Designing a nanobody against a clostridial zinc ribbon protein

The starting design is a nanobody that lays its CDR3 loop along a strand of its target, a zinc ribbon domain-containing protein from Clostridia. All structures and binding outcomes here are computed rather than measured.

Target sequence: MKNIKNKIETIKNDIIKVNNKEYKDIFNNILSVLDDLSKVTEELIVRQESLEENIQYLDEDVTGLQDELFEEVTIEDLIEMDDEFVEINCKNCNKSLFVEKESIDNNKNIPCPFCHNDAI

Starting nanobody: QWQLVESGGGLVQAGGSLRLSCTASGFTLRYFDVGWYRQTAGNEREWVAFIESGGRTDYADSVKGRFTISRDNAKNTVYLQMNSLKPEDTAVYYCAALDVNRGLPVYVRYYWGQGTPVTVSS

Predicted starting complex, target first:
Amino acid sequence: MKNIKNKIETIKNDIIKVNNKEYKDIFNNILSVLDDLSKVTEELIVRQESLEENIQYLDEDVTGLQDELFEEVTIEDLIEMDDEFVEINCKNCNKSLFVEKESIDNNKNIPCPFCHNDAI
Amino acid sequence: QWQLVESGGGLVQAGGSLRLSCTASGFTLRYFDVGWYRQTAGNEREWVAFIESGGRTDYADSVKGRFTISRDNAKNTVYLQMNSLKPEDTAVYYCAALDVNRGLPVYVRYYWGQGTPVTVSS
Repeated sequence: MKNIKNKIETIKNDIIKVNNKEYKDIFNNILSVLDDLSKVTEELIVRQESLEENIQYLDEDVTGLQDELFEEVTIEDLIEMDDEFVEINCKNCNKSLFVEKESIDNNKNIPCPFCHNDAI
Repeated sequence: QWQLVESGGGLVQAGGSLRLSCTASGFTLRYFDVGWYRQTAGNEREWVAFIESGGRTDYADSVKGRFTISRDNAKNTVYLQMNSLKPEDTAVYYCAALDVNRGLPVYVRYYWGQGTPVTVSS
């Protein structure tokens, strides 16, 4: 960034030496665009650094969950989830959800995550 | 080995207070929705209170203003503070941890505790 700003400043000084007003106006317009692009680039770098920090935080959370709750999830594991689940509609709020087939077989009551009453 | 264990139940006189605890081991409860449910003999299980992983709470009308659900992620525990207890609050209290994947569609996995008995004498 400092290197780009120094180069822009050098060009500004060179433009002062241009005698033709039409060329001088064109170069000044180009410099205005370069200044704007430099500012947008600085803003994008700051946003990228903030995003990298957020990604690191999320990655640590995901790793902690995987280590404590489950083995690593694969594409094959995701396909198997469809075989383990059945769609139901909550009898109280009528919203759709997928629940484990074993939960239906093993439990008389299945709480709804939306209305908190029994879904079936 | 994963467990969800309720504690804090017992015998208390009407107008008294109890605090139930629901503690997870083997998994991090912070990322789960947690509900308290109660059951009397011969009846269906009744919803009591609910706390989402994001901290939103909700209560059954029969306990609003008397019961408070809260979360302590450092202790991996959800609490149910029960005040102004009535004999009709007598039941076995269960906690459930819900792994809710709020996408399209919504998927839910359920983890239940074993229950803790609460008796409120008149």

Numbering runs sequentially along each chain, without an antibody scheme. In CDR3, V106 and V108 form backbone hydrogen bonds with target F98, while L98, V100 and V108 gather around target P113. Binder Y107 and R109 rest on target F85, and binder Y110 covers target V99, I110 and P111. Framework W47 joins F50 and D58 of CDR2 around target H116. Each mutant changes the binder and is compared with the reference, the best design so far.

What does V108->Y do in CDR3?

Result: It is predicted to diminish binding. Valine lies against target P113, whereas the tyrosine mutant cannot be placed reliably. The ring may be too bulky for this spot.

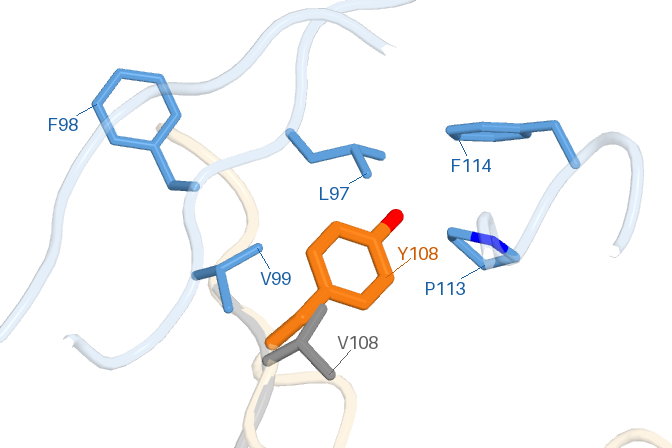
V108->Y near target L97, F98, V99, P113 and F114, with the old side chain gray, the new one orange and target residues blue. These views use one predicted model apiece and draw its polar contacts as dashes; the text goes by what most predictions agree on, which may be fewer bonds.

How does F32->M/N101->P/L104->P/Y107->F fare?

Result: It underperforms in silico, with no dependable pose. Of these positions only Y107 has steady contacts in the reference, including a hydrogen bond to target D82 that phenylalanine cannot make. The prolines could also distort CDR3, so the cause is uncertain.

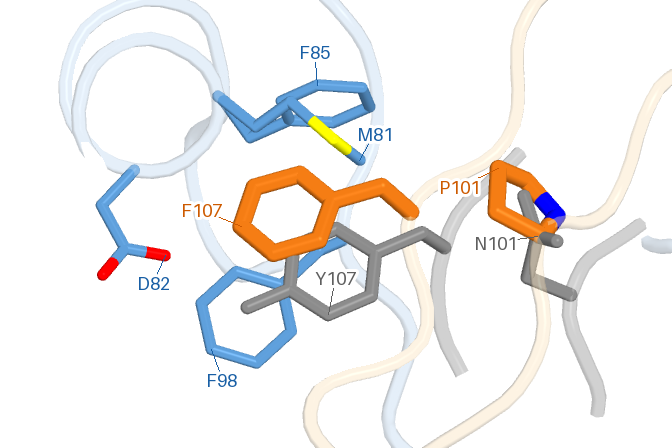
Y107->F and N101->P overlaid on the reference pose, with target M81, D82, F85 and F98.

What follows from T28->K/F50->T/P105->M/V106->W?

Result: Predicted affinity is lower, and no convincing complex forms. In the reference, binder F50, P105 and V106 touch target H116, F98 and F114 respectively, while T28 has no steady partner. With several contacts altered together, no single change can be blamed.

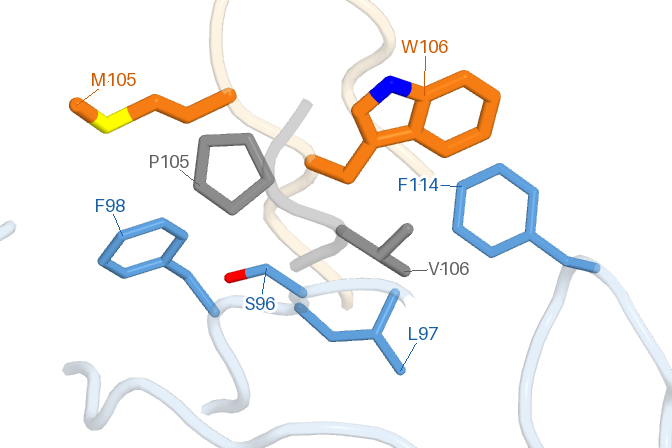
V106->W and P105->M beside target S96, L97, F98 and F114.

Does G26->L/V108->T help or hurt?

Result: The pair is predicted to be deleterious, leaving the binder's placement uncertain. Threonine has valine's shape but would bring a hydroxyl to the nonpolar surface at target P113. The loss of G26 in CDR1 may also matter, although it makes no steady contact.

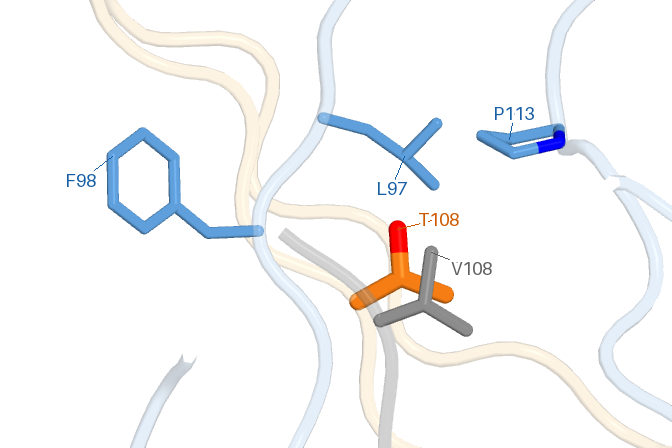
V108->T with target L97, F98 and P113.

What about L98->W/D99->I/V108->Y/R109->K, all in CDR3?

Result: This mutant is predicted to bind worse and finds no reliable pose. Large rings replace the leucine and valine on target P113, and lysine replaces the arginine that forms salt bridges with target E84 and E100. Since V108->Y underperforms alone, it may be explanation enough.

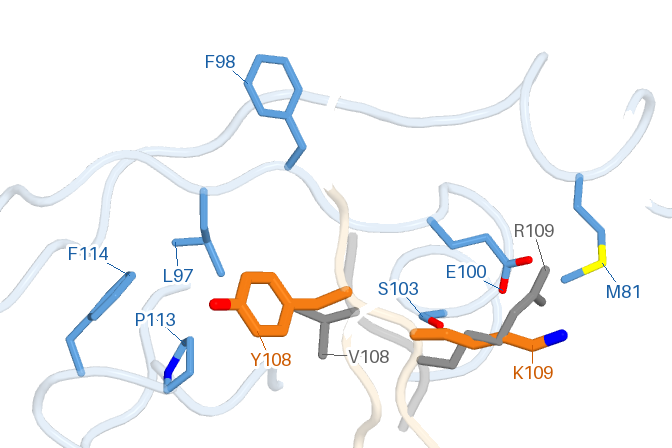
V108->Y and R109->K among target L97, F98, E100, P113 and F114.

What is the effect of F50->Y in CDR2?

Result: It is predicted to boost binding and becomes the reference. Both rings lean on target H116, and the pose shifts. The hydroxyl may suit the polar histidine, though no new hydrogen bond appears.

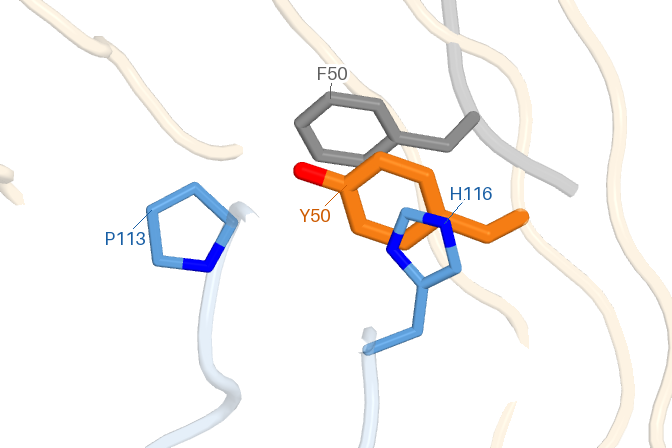
F50->Y next to target P113 and H116.

With Y50 in place, how does R56->T/N101->Y compare?

Result: It outperforms the reference in silico, and both changes are kept. Neither position holds a steady contact before or after. As the pose adjusts, binder D58 gains a hydrogen bond to target H116, and binder W112 moves from target P111 to S103. The effect may be indirect and cannot be assigned to either change.

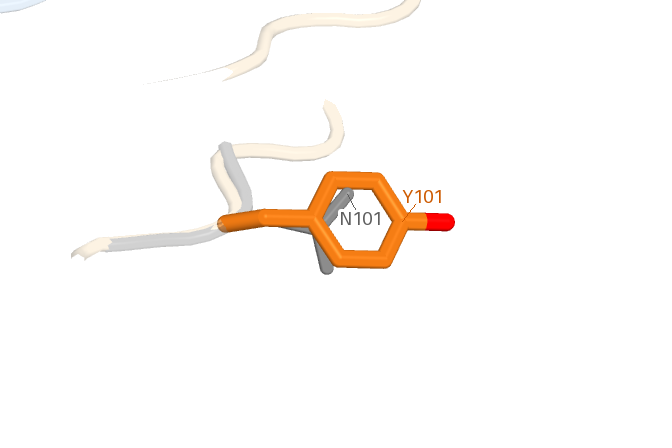
N101->Y with the old binder overlaid on the new pose and no target residue near enough to draw.

What happens with Y31->N/Y107->L?

Result: Predicted affinity is lower. Position 31 has no steady contact either way, and L107 still meets target F85 and F98, while binder W112 returns from target S103 to P111. An aromatic ring may fit those phenylalanines better, but that change is not tested alone.

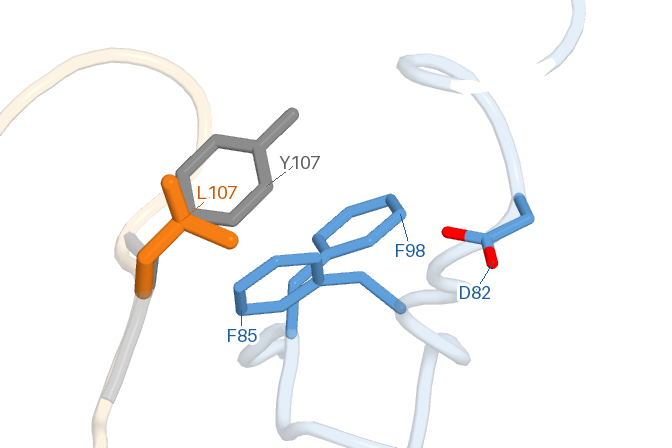
Y107->L with target D82, F85 and F98.

How does R109->L perform?

Result: It is predicted to bind worse. Leucine preserves the packing against target F85 and E100 but cannot form arginine's salt bridge with E100. A nonpolar side chain probably suits this acidic neighbor less well.

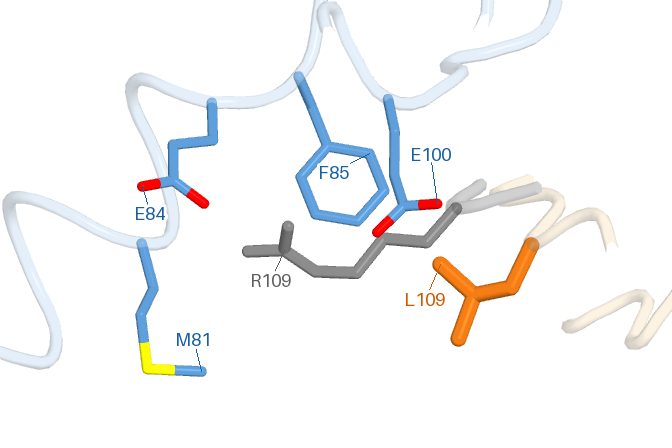
R109->L beside target M81, E84, F85 and E100.

What comes of Y50->V/P105->G/Y107->F/R109->L?

Result: It is predicted to diminish binding sharply. G105 only grazes target I75 and F98, where proline sat against F98, and the salt bridge to target E100 is gone. V50 still touches target H116, but binder D58 loses hold of it. F107 keeps its packing and adds target L78. The losses plausibly add up.

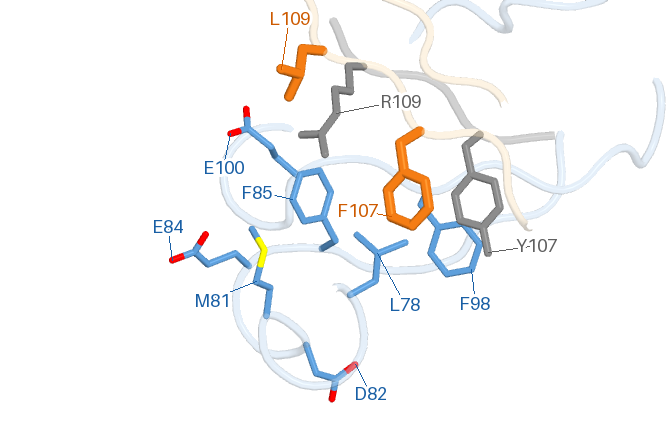
Y107->F and R109->L among target L78, D82, E84, F85, F98 and E100.

What does V100->W do in CDR3?

Result: It underperforms in silico. Tryptophan keeps the contact with target P113 and reaches F114 as the pose shifts. The added contact does not explain the decline, and shows that touching more of the target need not help.

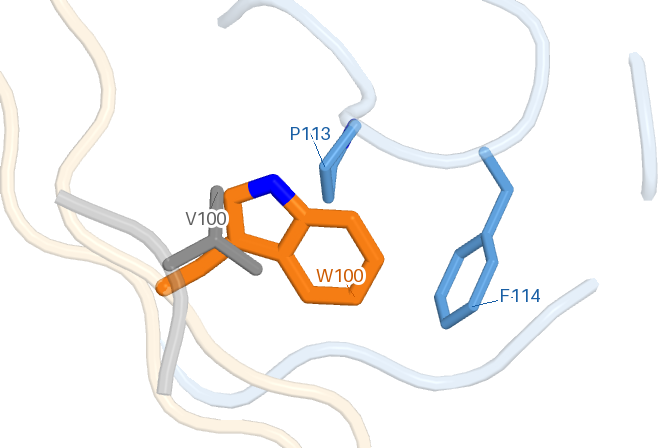
V100->W near target P113 and F114, with the old binder overlaid on the new pose.

How does Y50->F fare in the present reference?

Result: The reversal is predicted to be deleterious. The ring stays against target H116, but the pose moves and binder W112 trades target S103 for P111. Comparisons in both directions now favor the hydroxyl, so Y50 stays.

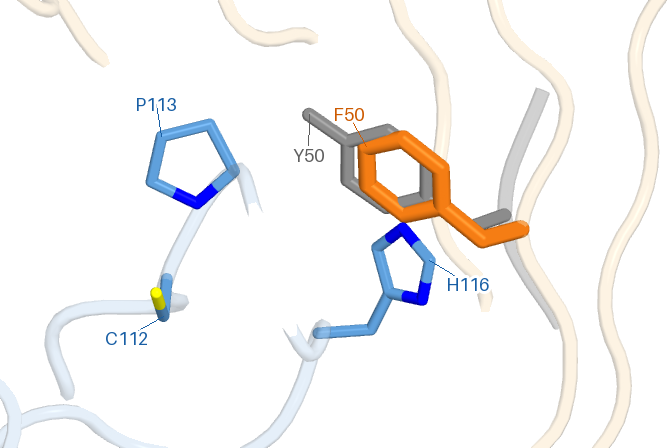
Y50->F with target C112, P113 and H116.

Does V108->M help or hurt?

Result: Predicted affinity is higher, making this the reference. Methionine retains valine's contacts, adds packing against target L97 and V99, and gains a backbone hydrogen bond with target E100. Binder Y110 picks up hydrogen bonds to target S103 and N107, although some contacts go, including binder D58's hydrogen bond to target H116. A longer, flexible nonpolar chain seems to fill space that valine leaves open.

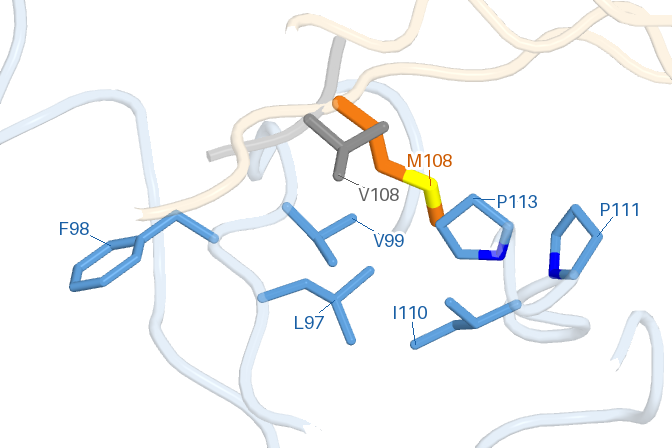
V108->M among target L97, F98, V99, I110, P111 and P113.

What is the effect of V100->L?

Result: The mutant is predicted to bind far worse. Both residues rest on target P113, so the contacts do not account for the drop. Together with V100->W, it suggests little tolerance for anything larger than valine here.

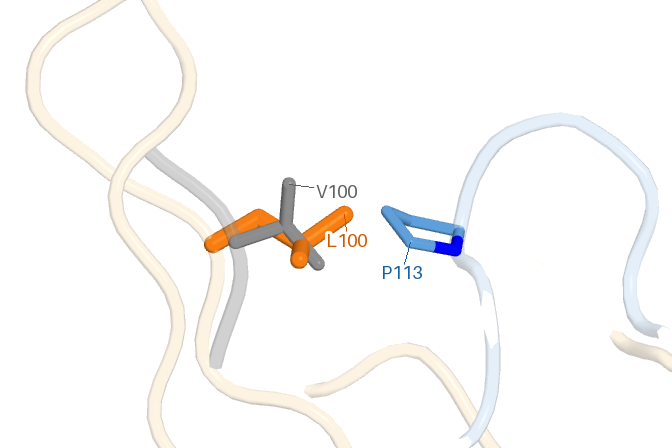
V100->L beside target P113, with the old binder overlaid on the new pose.

What follows from D58->Y/V106->F/M108->F/R109->Y?

Result: Predicted affinity is much lower. F108 reaches target F114 but loses target V99 and the backbone bond to E100, which Y109 scarcely reaches. F106 gives up target L97, while Y58 stays on target H116. Despite new contacts elsewhere, binder L98, V100 and P105 come away from target P111, P113 and F98 respectively. The rings together may pry CDR3 from its seat.

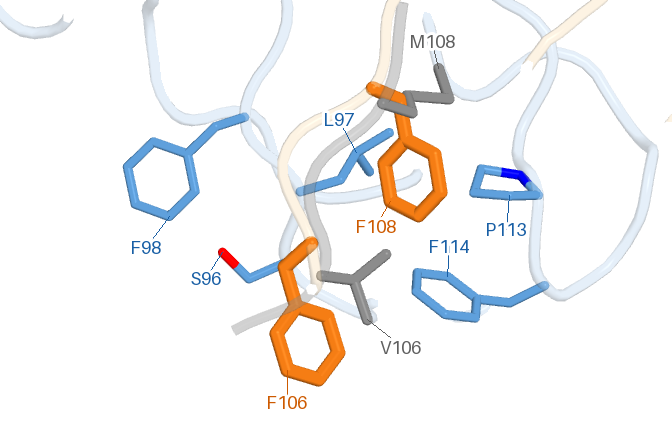
M108->F and V106->F near target L97, F98, P113 and F114, with the old binder overlaid on the new pose.

How does E52->M/G54->A/T57->I/M108->I compare?

Result: It is predicted to be beneficial and becomes the reference. Like methionine, I108 contacts target L97, V99 and P113 and keeps the backbone bonds with F98 and E100. The CDR2 positions have no steady contacts before or after. Isoleucine's preference for strands might help, but the contacts do not explain the gain, and no change is isolated.

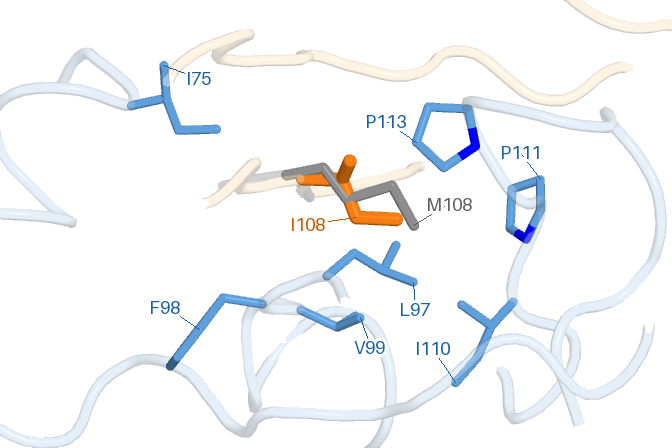
M108->I among target L97, F98, V99, I110 and P113, with the old binder overlaid on the new pose.

This last mutant is the best overall, carrying F50->Y/E52->M/G54->A/R56->T/T57->I/N101->Y/V108->I. It is predicted to bind far better than the starting design, with moderate confidence in the modelled interface.

Final nanobody: QWQLVESGGGLVQAGGSLRLSCTASGFTLRYFDVGWYRQTAGNEREWVAYIMSAGTIDYADSVKGRFTISRDNAKNTVYLQMNSLKPEDTAVYYCAALDVYRGLPVYIRYYWGQGTPVTVSS

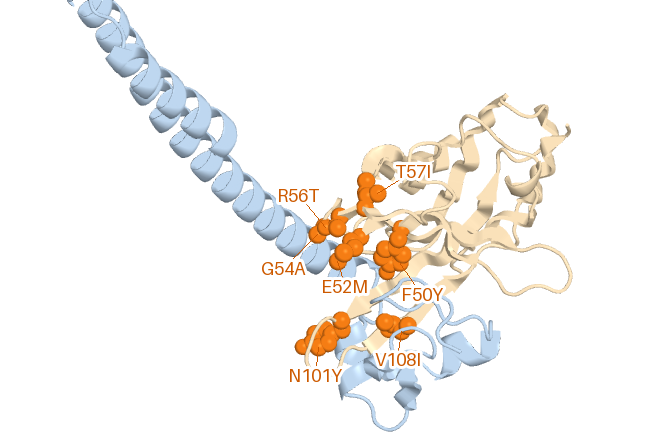
The final complex, with the target pale blue, the binder pale orange and side chains that differ from the start as orange spheres.

The predictions favor a CDR3 whose backbone pairs with target F98 and E100 through binder positions 106 and 108. Position 108 does best with isoleucine or methionine against target L97, V99 and P113. Position 100 favors a small valine on target P113, position 109 arginine over leucine beside target E100, and position 50 tyrosine over phenylalanine at target H116. In the final model, binder Y107 covers target I79, F85 and F98, binder Y101 meets the target helix at I75, E76 and I79, and binder Y110 and W112 hold the target loop from N107 to P111.

The predictions argue against enlarging position 100, placing an aromatic ring at 108 or making 109 nonpolar. Threonine at 108, rings at 106, new prolines in CDR3 and replacements for P105 or Y107 also deserve caution, though they underperform only in combination with other changes and are untested alone.